A nanobody against a bacterial DUF86 domain-containing protein

The target was a bacterial DUF86 domain-containing protein, possibly a single domain of it, with this sequence: MERIRQKIGRINEHLSIIRAIKDDCSRKFAVDPIYRGALLHYLYLLSDGCIVLAELVIKHKGLRLPQSYAESFDILGESKVLDEDFAYRFASIAGFRNFLAHDYEKIDQEVICGAIMNSLNDVDIFLQHIRKSMGLVG

Its binding site lay on a helical surface where aromatic and aliphatic side chains sat among charged ones. The binder was a 118-residue nanobody that began as: EVQLVESGGGLVQPGGSLTLSCAASGSTSGIDRMAWYRQAPGKKRELVAGISRSGSTIYMDSVKGRFTISRDNAKNSVYLQMNSLRAEDTAVYYCAAISIYIFSGLYWGQGTLVTVSS

Modelled complex:
């Protein structure tokens, strides 16, 4: 339980940092390597943190072992920790994390600044469902 | 952007079969999961079946054993074989694609109508 609470706190911290800098993305991403490096790093930490949190909840609830990072979210959907439709869609964060880890030089500004920034609210939804399932406040 | 074009809908008798097809085009490199959703009149759109790039599948309980989802990664296409159709399968069926770049969001097709009626 303590590790789950700490991971939720770390995810919220990374969310806050990303949100503080996200509005500069269109202007800075292509031309400011410090800005680009910070944004991509925190996006990696955010996505990796969500995967780790899913695995911690699976272990805490004694659910079946996942065979991939994406399957962790499917398991949480099956167990009703997450809404099944949300879990199916959110599982793509595993692929996003792997993309950031292995293909970062192919990252397109339009993808990062447009599409992914609109998905940050879904991390809040993920955390809300985890908190509710675990009986945590806030 | 990703564009999805469905085909194969139509009118069919109860107990009949249809195959739906969906082709993805545009910026398809980030597509991992594809799915079929359906929406009956006055109801919420619901996930029917999904398939990952690796071939892992999920199905809603009411279609298990009757519907089969499959995919051709080289063509960026997904298929839904619908057998033993029932009146309650009547809906607009939507192809959906999930990109790793917009996690939890979907690209949608325009939909294809399936009507099961005697």
């Amino acid at each position: 339980m303590e590790r789950i609470r700490q991971k939720i706190g770390r995810i919220n911290e990374h969310l806050s940092i990303i949100r503080a800098i996200k509005d500069d993305c269109s202007r800075k991403f292509a031309v400011d390597p410090i800005y680009r490096g910070a944004l991509l790093h925190y996006l990696y930490l955010l996505s990796d943190g969500c995967i780790v949190l899913a695995e911690l909840v699976i272990k805490h609830k004694g659910l079946r072992l996942p065979q991939s990072y994406a399957e962790s979210f499917d398991i949480l959907g099956e167990s009703k920790v997450l809404d099944e439709d949300f879990a199916y869609r959110f599982a793509s964060i595993a692929g996003f994390r792997n993309f950031l880890a292995h293909d970062y030089e192919k990252i397109d500004q339009e993808v990062i600044c447009g599409a992914i920034m609109n998905s940050l609210n879904d991390v809040d939804i993920f955390l809300q469902h985890i908190r509710k399932s675990m009986g945590l406040v806030g | 952007e990703v564009q999805l074009v469905e085909s194969g809908g139509g009118l069919v008798q109860p107990g009949g079969s249809l195959t739906l097809s969906c082709a993805a085009s545009g910026s398809t490199s980030g597509i991992d999961r594809m799915a079929w959703y359906r929406q009956a009149p006055g109801k919420k759109r619901e996930l029917v079946a999904g398939i990952s790039r690796s071939g892992s599948t999920i199905y809603m309980d009411s279609v298990k054993g009757r519907f089969t989802i499959s995919r051709d990664n080289a063509k960026n296409s997904v298929y839904l074989q619908m057998n033993s159709l029932r009146a309650e399968d009547t809906a607009v069926y939507y192809c959906a694609a999930i990109s790793i770049y917009i996690f939890s969001g979907l690209y949608w097709g325009q939909g294809t109508l399936v009507t099961v009626s005697s």

Numbering runs sequentially along each chain and follows no antibody scheme. All structures and outcomes were computed predictions, with no experiments behind them.

In the starting model, the binder's Arg33, Leu47, Ile58 and Ile98 gathered around target Tyr88, while framework Tyr37 hydrogen-bonded to target Asp85. The CDR3 loop laid residues 100 to 103 across a hydrophobic patch that included target Phe90, Ile93, Phe96 and Phe99. Each candidate was made from, and compared with, the best design so far, called the template.

(1) Ile58Arg, in CDR2, probably left the binder holding the target about as tightly, by prediction. Arginine kept the contact with target Tyr88 and added a salt bridge to Asp74, while the backbone of binder Met34 lost its hydrogen bond to Tyr88. The mutation was not retained.

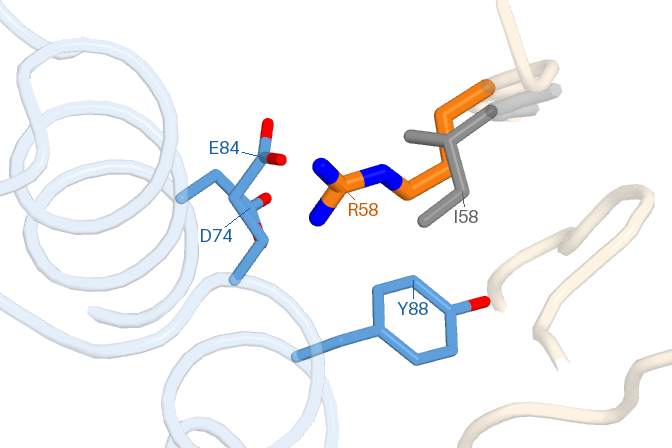
Ile58Arg, with the old side chain in gray, the new one in orange, and target Asp74, Glu84 and Tyr88 in blue. These views use one predicted model apiece and draw its polar contacts as dashes; a bond that most other predictions lack is treated as absent in the text.

(2) The Arg33Leu change in CDR1 seemed to hurt predicted binding severely. Arginine had formed a salt bridge with target Asp74, rested against Tyr88 and hydrogen-bonded to that residue's backbone. A leucine side chain can make neither polar interaction, which may be why the candidate could not be placed reliably on the target.

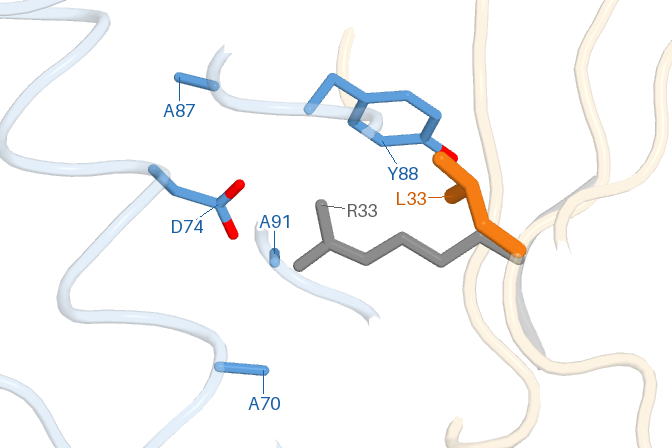
Arg33Leu superimposed on the template's pose, near target Asp74, Ala87 and Tyr88.

(3) When Ser104Ala was introduced in CDR3, the modelled complex was tighter. Serine's side-chain hydrogen bond to target Asp122 gave way to one from the backbone, and alanine nestled among Phe86, Arg89, Phe90 and Asp122. The backbones of binder Ile102 and Phe103 gained bonds to target Ser92, although Ile102 left target Ala115 and binder Met34 lost its bond to Tyr88. A small nonpolar group apparently let the loop seat better. This candidate became the template.

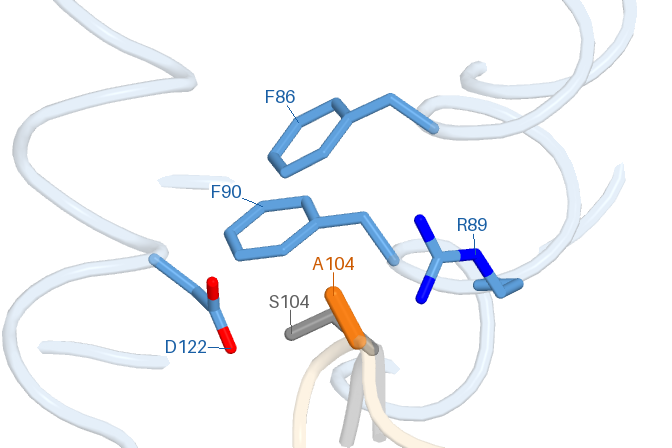
Ser104Ala beside target Phe86, Arg89, Phe90 and Asp122.

(4) The Arg33Tyr variant was expected to bind far more weakly than the template. As with leucine, no dependable binding arrangement emerged. Since neither an aliphatic nor an aromatic replacement served, the position probably relied on arginine's charge and reach toward target Asp74 and the Tyr88 backbone.

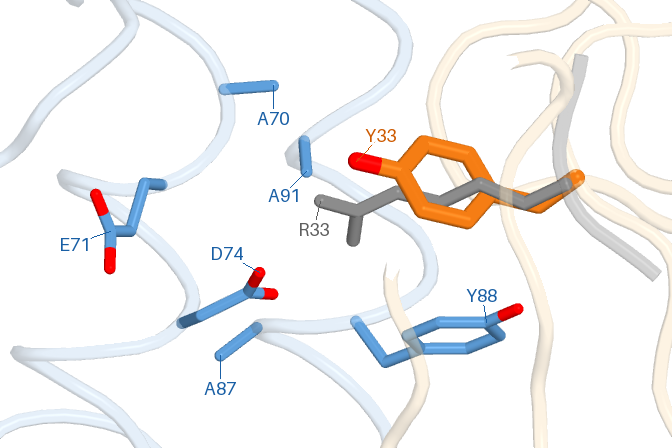
Arg33Tyr with target Glu71, Asp74 and Tyr88 nearby.

(5) As for Ile98Glu with Ile100Thr, both in CDR3, the binder ended up far worse in predicted binding. Ile98 had lain against target Tyr88 and Arg89, and Ile100 against Gly95 and Phe99, but the new complex was too uncertain for contacts to be assigned. Making two hydrophobic contacts polar was a likely cause, though the share of each was unknown.

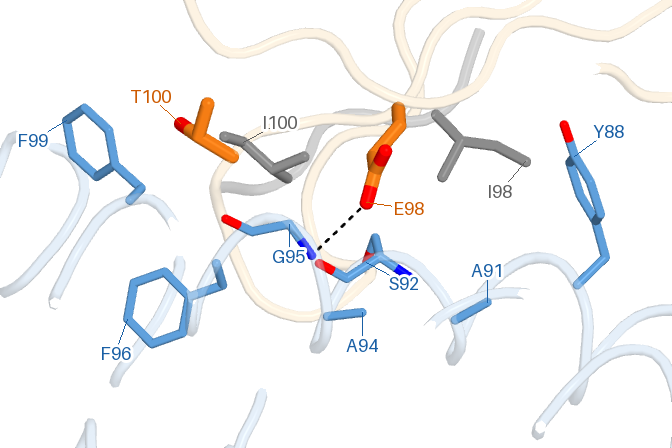
Ile98Glu and Ile100Thr alongside target Tyr88, Gly95, Phe96 and Phe99.

(6) Together, Ile98Phe and Phe103Ile probably left the binder attached less tightly, according to the model. Phe98 kept the same partners, target Tyr88 and Arg89. Ile103 still touched target Phe90, Ile116 and Val123 but no longer reached Ile93 or Phe96, and the loop lost backbone bonds to Ser92 and Asp122 while gaining one to Ser119. The contacts pointed toward the missing ring at 103, but neither mutation was tested alone.

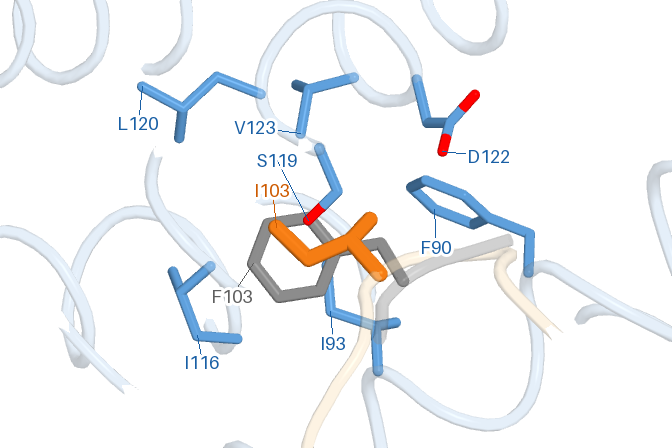
Phe103Ile among target Phe90, Ile93, Ile116, Ser119 and Val123.

(7) The Ala104Glu change appeared to harm computed binding. Glutamate gave up alanine's contacts with target Phe86, Arg89, Phe90 and Asp122 and merely grazed Ser119. Both loop bonds to target Ser92 disappeared, and new backbone bonds to Tyr88 and Ser119 did not compensate. The niche seemed ill suited to a long, acidic side chain.

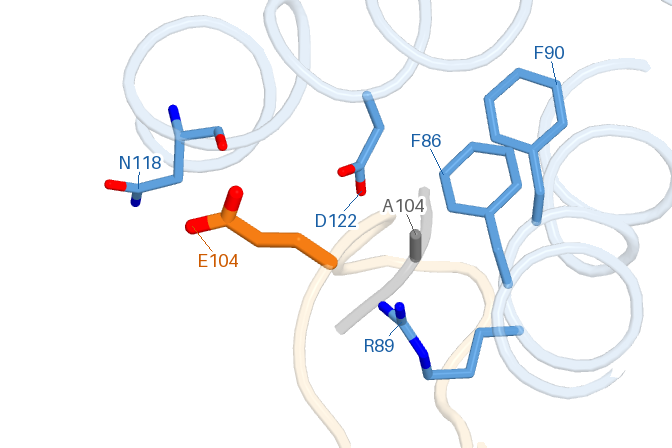
Ala104Glu near target Phe86, Arg89, Phe90 and Asp122.

(8) When Ala35Met in CDR1 and Ala104Asp were introduced, the predicted complex was much weaker. Methionine pressed against target Tyr88, which alanine had only brushed, while binder Ile98 lost that contact. Asp104 left target Phe86, Arg89 and Phe90 and put its negative charge close to Asp122. Repulsion was a plausible contributor, although it could not be separated from the methionine's effect.

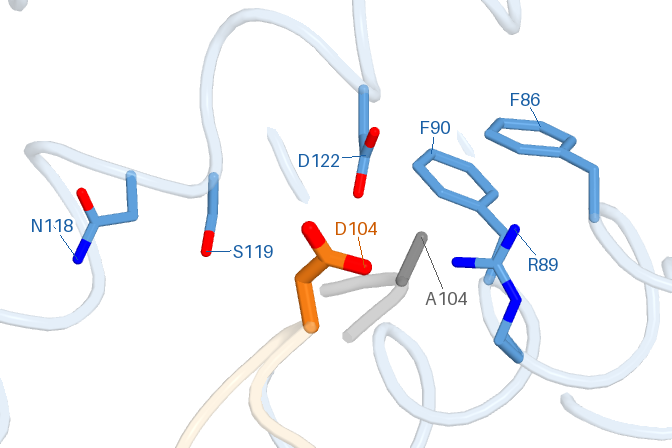
Ala104Asp with target Phe86, Arg89, Ser119 and Asp122.

(9) The Ile102Arg variant, in CDR3, was predicted to bind more strongly than the template. The backbone hydrogen bond at this position moved from target Ser92 to Ser119. Binder Ile100 gained contact with target Phe96, and binder Phe103 with target Asp122. Arginine formed no salt bridge, so the benefit may have come from a resettling of the loop. The template now carried Ser104Ala and Ile102Arg.

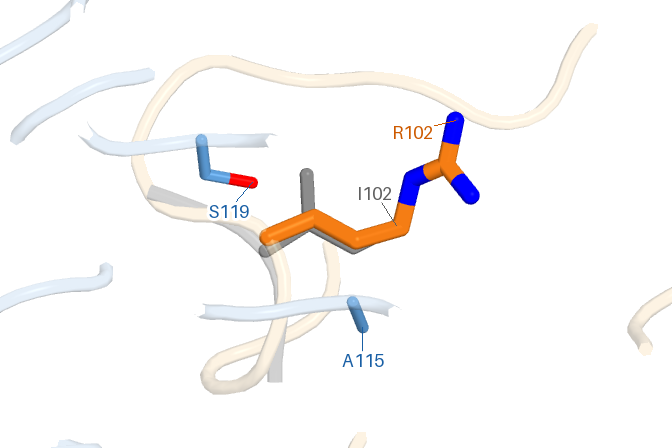
Ile102Arg next to target Ala115 and Ser119.

(10) As for Tyr101Ile in CDR3, computed binding ended up far worse. Tyrosine had spanned target Phe99 and Val111, whereas isoleucine reached only Val111. Binder Met34 regained its bond to target Tyr88, yet the size of the loss suggested that an aromatic ring against Phe99 mattered more.

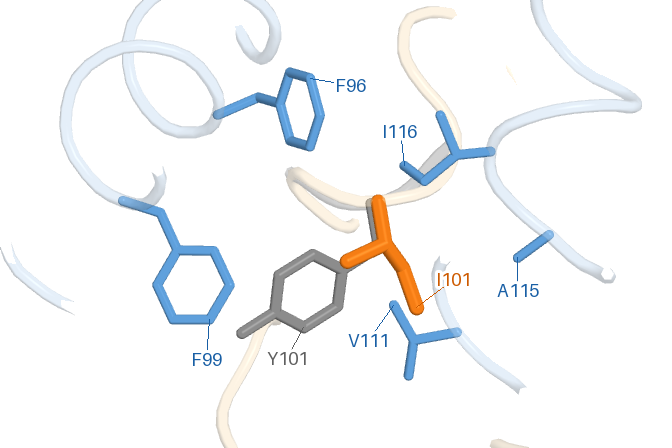
Tyr101Ile facing target Phe96, Phe99 and Val111.

(11) Ile58Arg combined with Tyr101Phe probably tightened the binder's hold, as modelled. Arg58 again paired with target Asp74 while staying against Tyr88. Phe101 kept target Phe99 and Val111 and added Phe96, though binder Arg102 lost its bond to Ser119. Ile58Arg had been neutral alone, which hinted that the more hydrophobic ring helped, but that comparison had used a different template. Both mutations were carried forward.

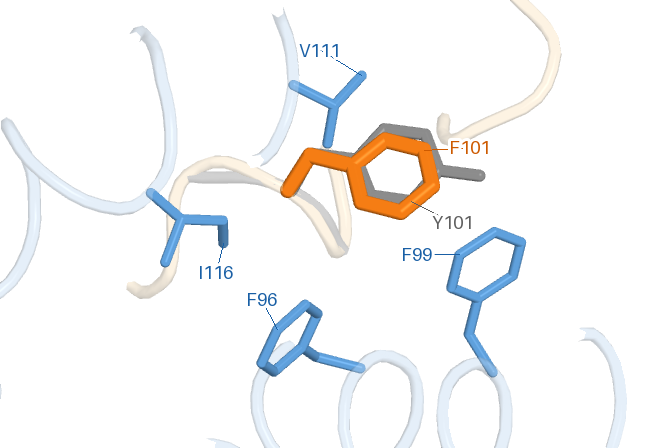
Tyr101Phe with target Phe96, Phe99, Val111 and Ile116.

(12) The Ala104Gly change seemed to cost a great deal of predicted affinity. Glycine hydrogen-bonded through its backbone to target Arg89 but lost all of alanine's packing. Its neighbour Phe103 lost contact with target Asp122 and Val123, along with the bond to Ser92. The methyl group presumably both filled the niche and restrained the loop.

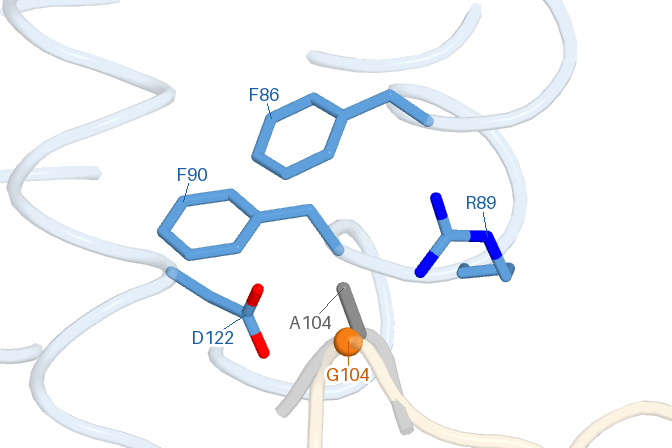
Ala104Gly beside target Phe86, Arg89, Phe90 and Asp122.

(13) When Phe103Arg and Leu106Val were introduced in CDR3, the computed complex was far weaker. Valine preserved leucine's contact with target Arg89, but Arg103 retained only Ile93 of phenylalanine's many partners. Binder Ala104 also came away from target Phe86, Arg89 and Phe90. A charge in the hydrophobic pocket was the likelier cause, although the pairing left this unproven.

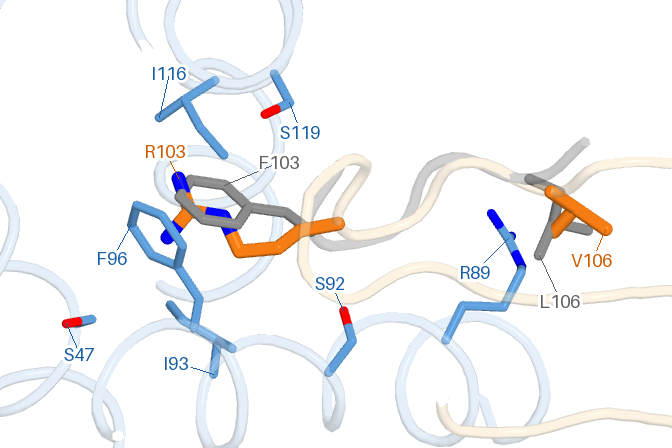
Phe103Arg and Leu106Val near target Arg89, Ile93, Phe96 and Ile116.

(14) The Arg58Lys variant was expected to bind on par with the template. Lysine stayed against target Tyr88 and formed its salt bridge with Glu84 in place of Asp74. One acidic partner was apparently as useful as the other, and the template kept its arginine.

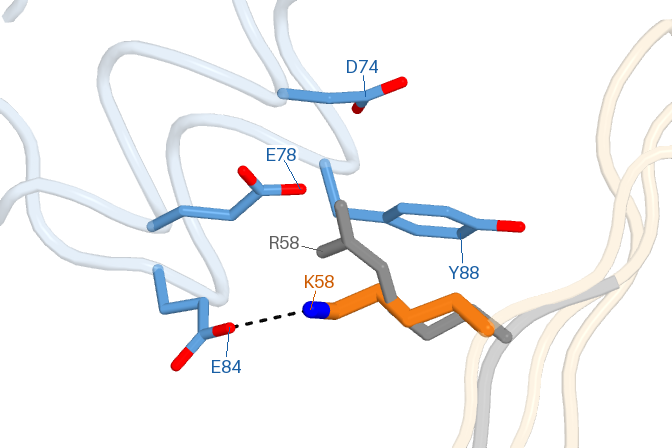
Arg58Lys among target Asp74, Glu78, Glu84 and Tyr88.

(15) As for Ala104Ser, which restored the original residue, the binder ended up binding worse in the prediction. Serine added a side-chain hydrogen bond to target Asp122 but no longer packed against that residue or Phe90. In agreement with the third candidate, a close nonpolar fit seemed worth more here than the extra bond.

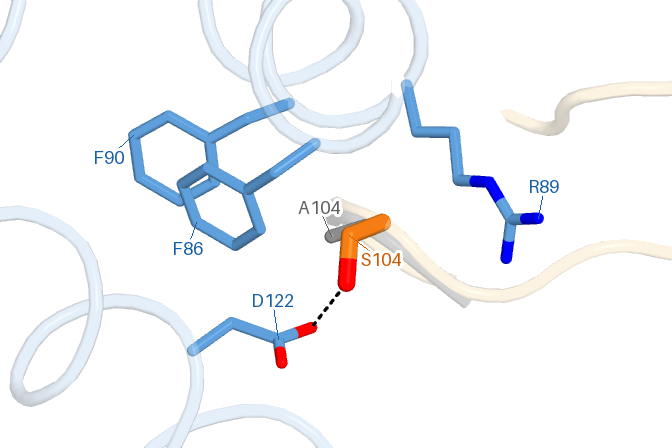
Ala104Ser with target Phe86, Arg89, Phe90 and Asp122.

(16) Phe103Tyr with Gly105Val, both in CDR3, probably left the modelled binding far looser. Tyrosine kept much of the pocket but lost target Asp122, Val123 and the backbone bond to Ser92. Gly105 had skimmed target Asp122, while valine found no lasting partner. Binder Ala104 lost target Phe86 and its bond to Asp122, and gains elsewhere, including a bond from binder Asp32 to target Ser92, did not compensate. The added hydroxyl, the branched valine or both may have displaced the loop.

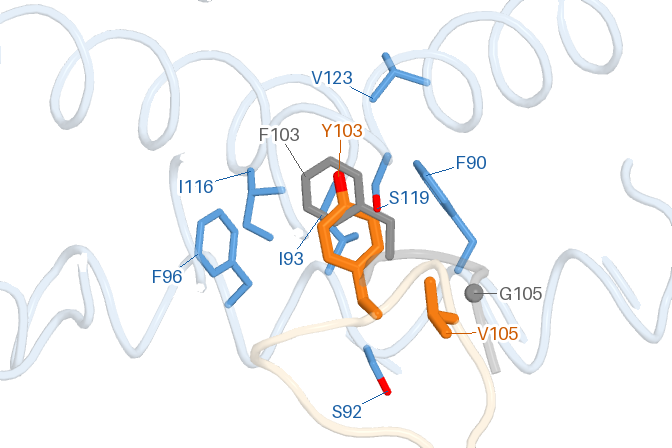
Phe103Tyr and Gly105Val near target Phe90, Ser92, Phe96 and Val123.

The best design was candidate 11, which carried Ile58Arg, Tyr101Phe, Ile102Arg and Ser104Ala. It was predicted to bind far better than the starting nanobody, through a confidently modelled interface. Its sequence was: EVQLVESGGGLVQPGGSLTLSCAASGSTSGIDRMAWYRQAPGKKRELVAGISRSGSTRYMDSVKGRFTISRDNAKNSVYLQMNSLRAEDTAVYYCAAISIFRFAGLYWGQGTLVTVSS

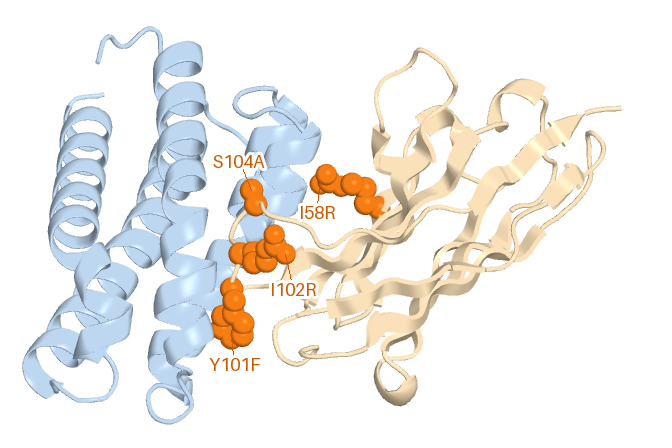
The whole final complex, with the target in pale blue, the binder in pale orange and the side chains that differ from the start as orange spheres.

Overall, the predictions favored a binder that held two regions of the target. Around target Tyr88 and Asp74, they favored arginine at binder position 33, where leucine and tyrosine were both very costly. Position 58 was permissive, with little to choose between isoleucine and arginine or between arginine and lysine.

On the hydrophobic patch, they favored an aromatic ring at binder position 101, phenylalanine at 103 and alanine at 104, with arginine preferred to isoleucine at 102. The evidence for Phe103, and for keeping isoleucine at 98 and 100, came only from paired mutations. The changes to avoid were removing the ring at 101, bringing polar or charged groups into the loop's hydrophobic contacts, and putting glycine, serine or an acid at 104, beside target Asp122.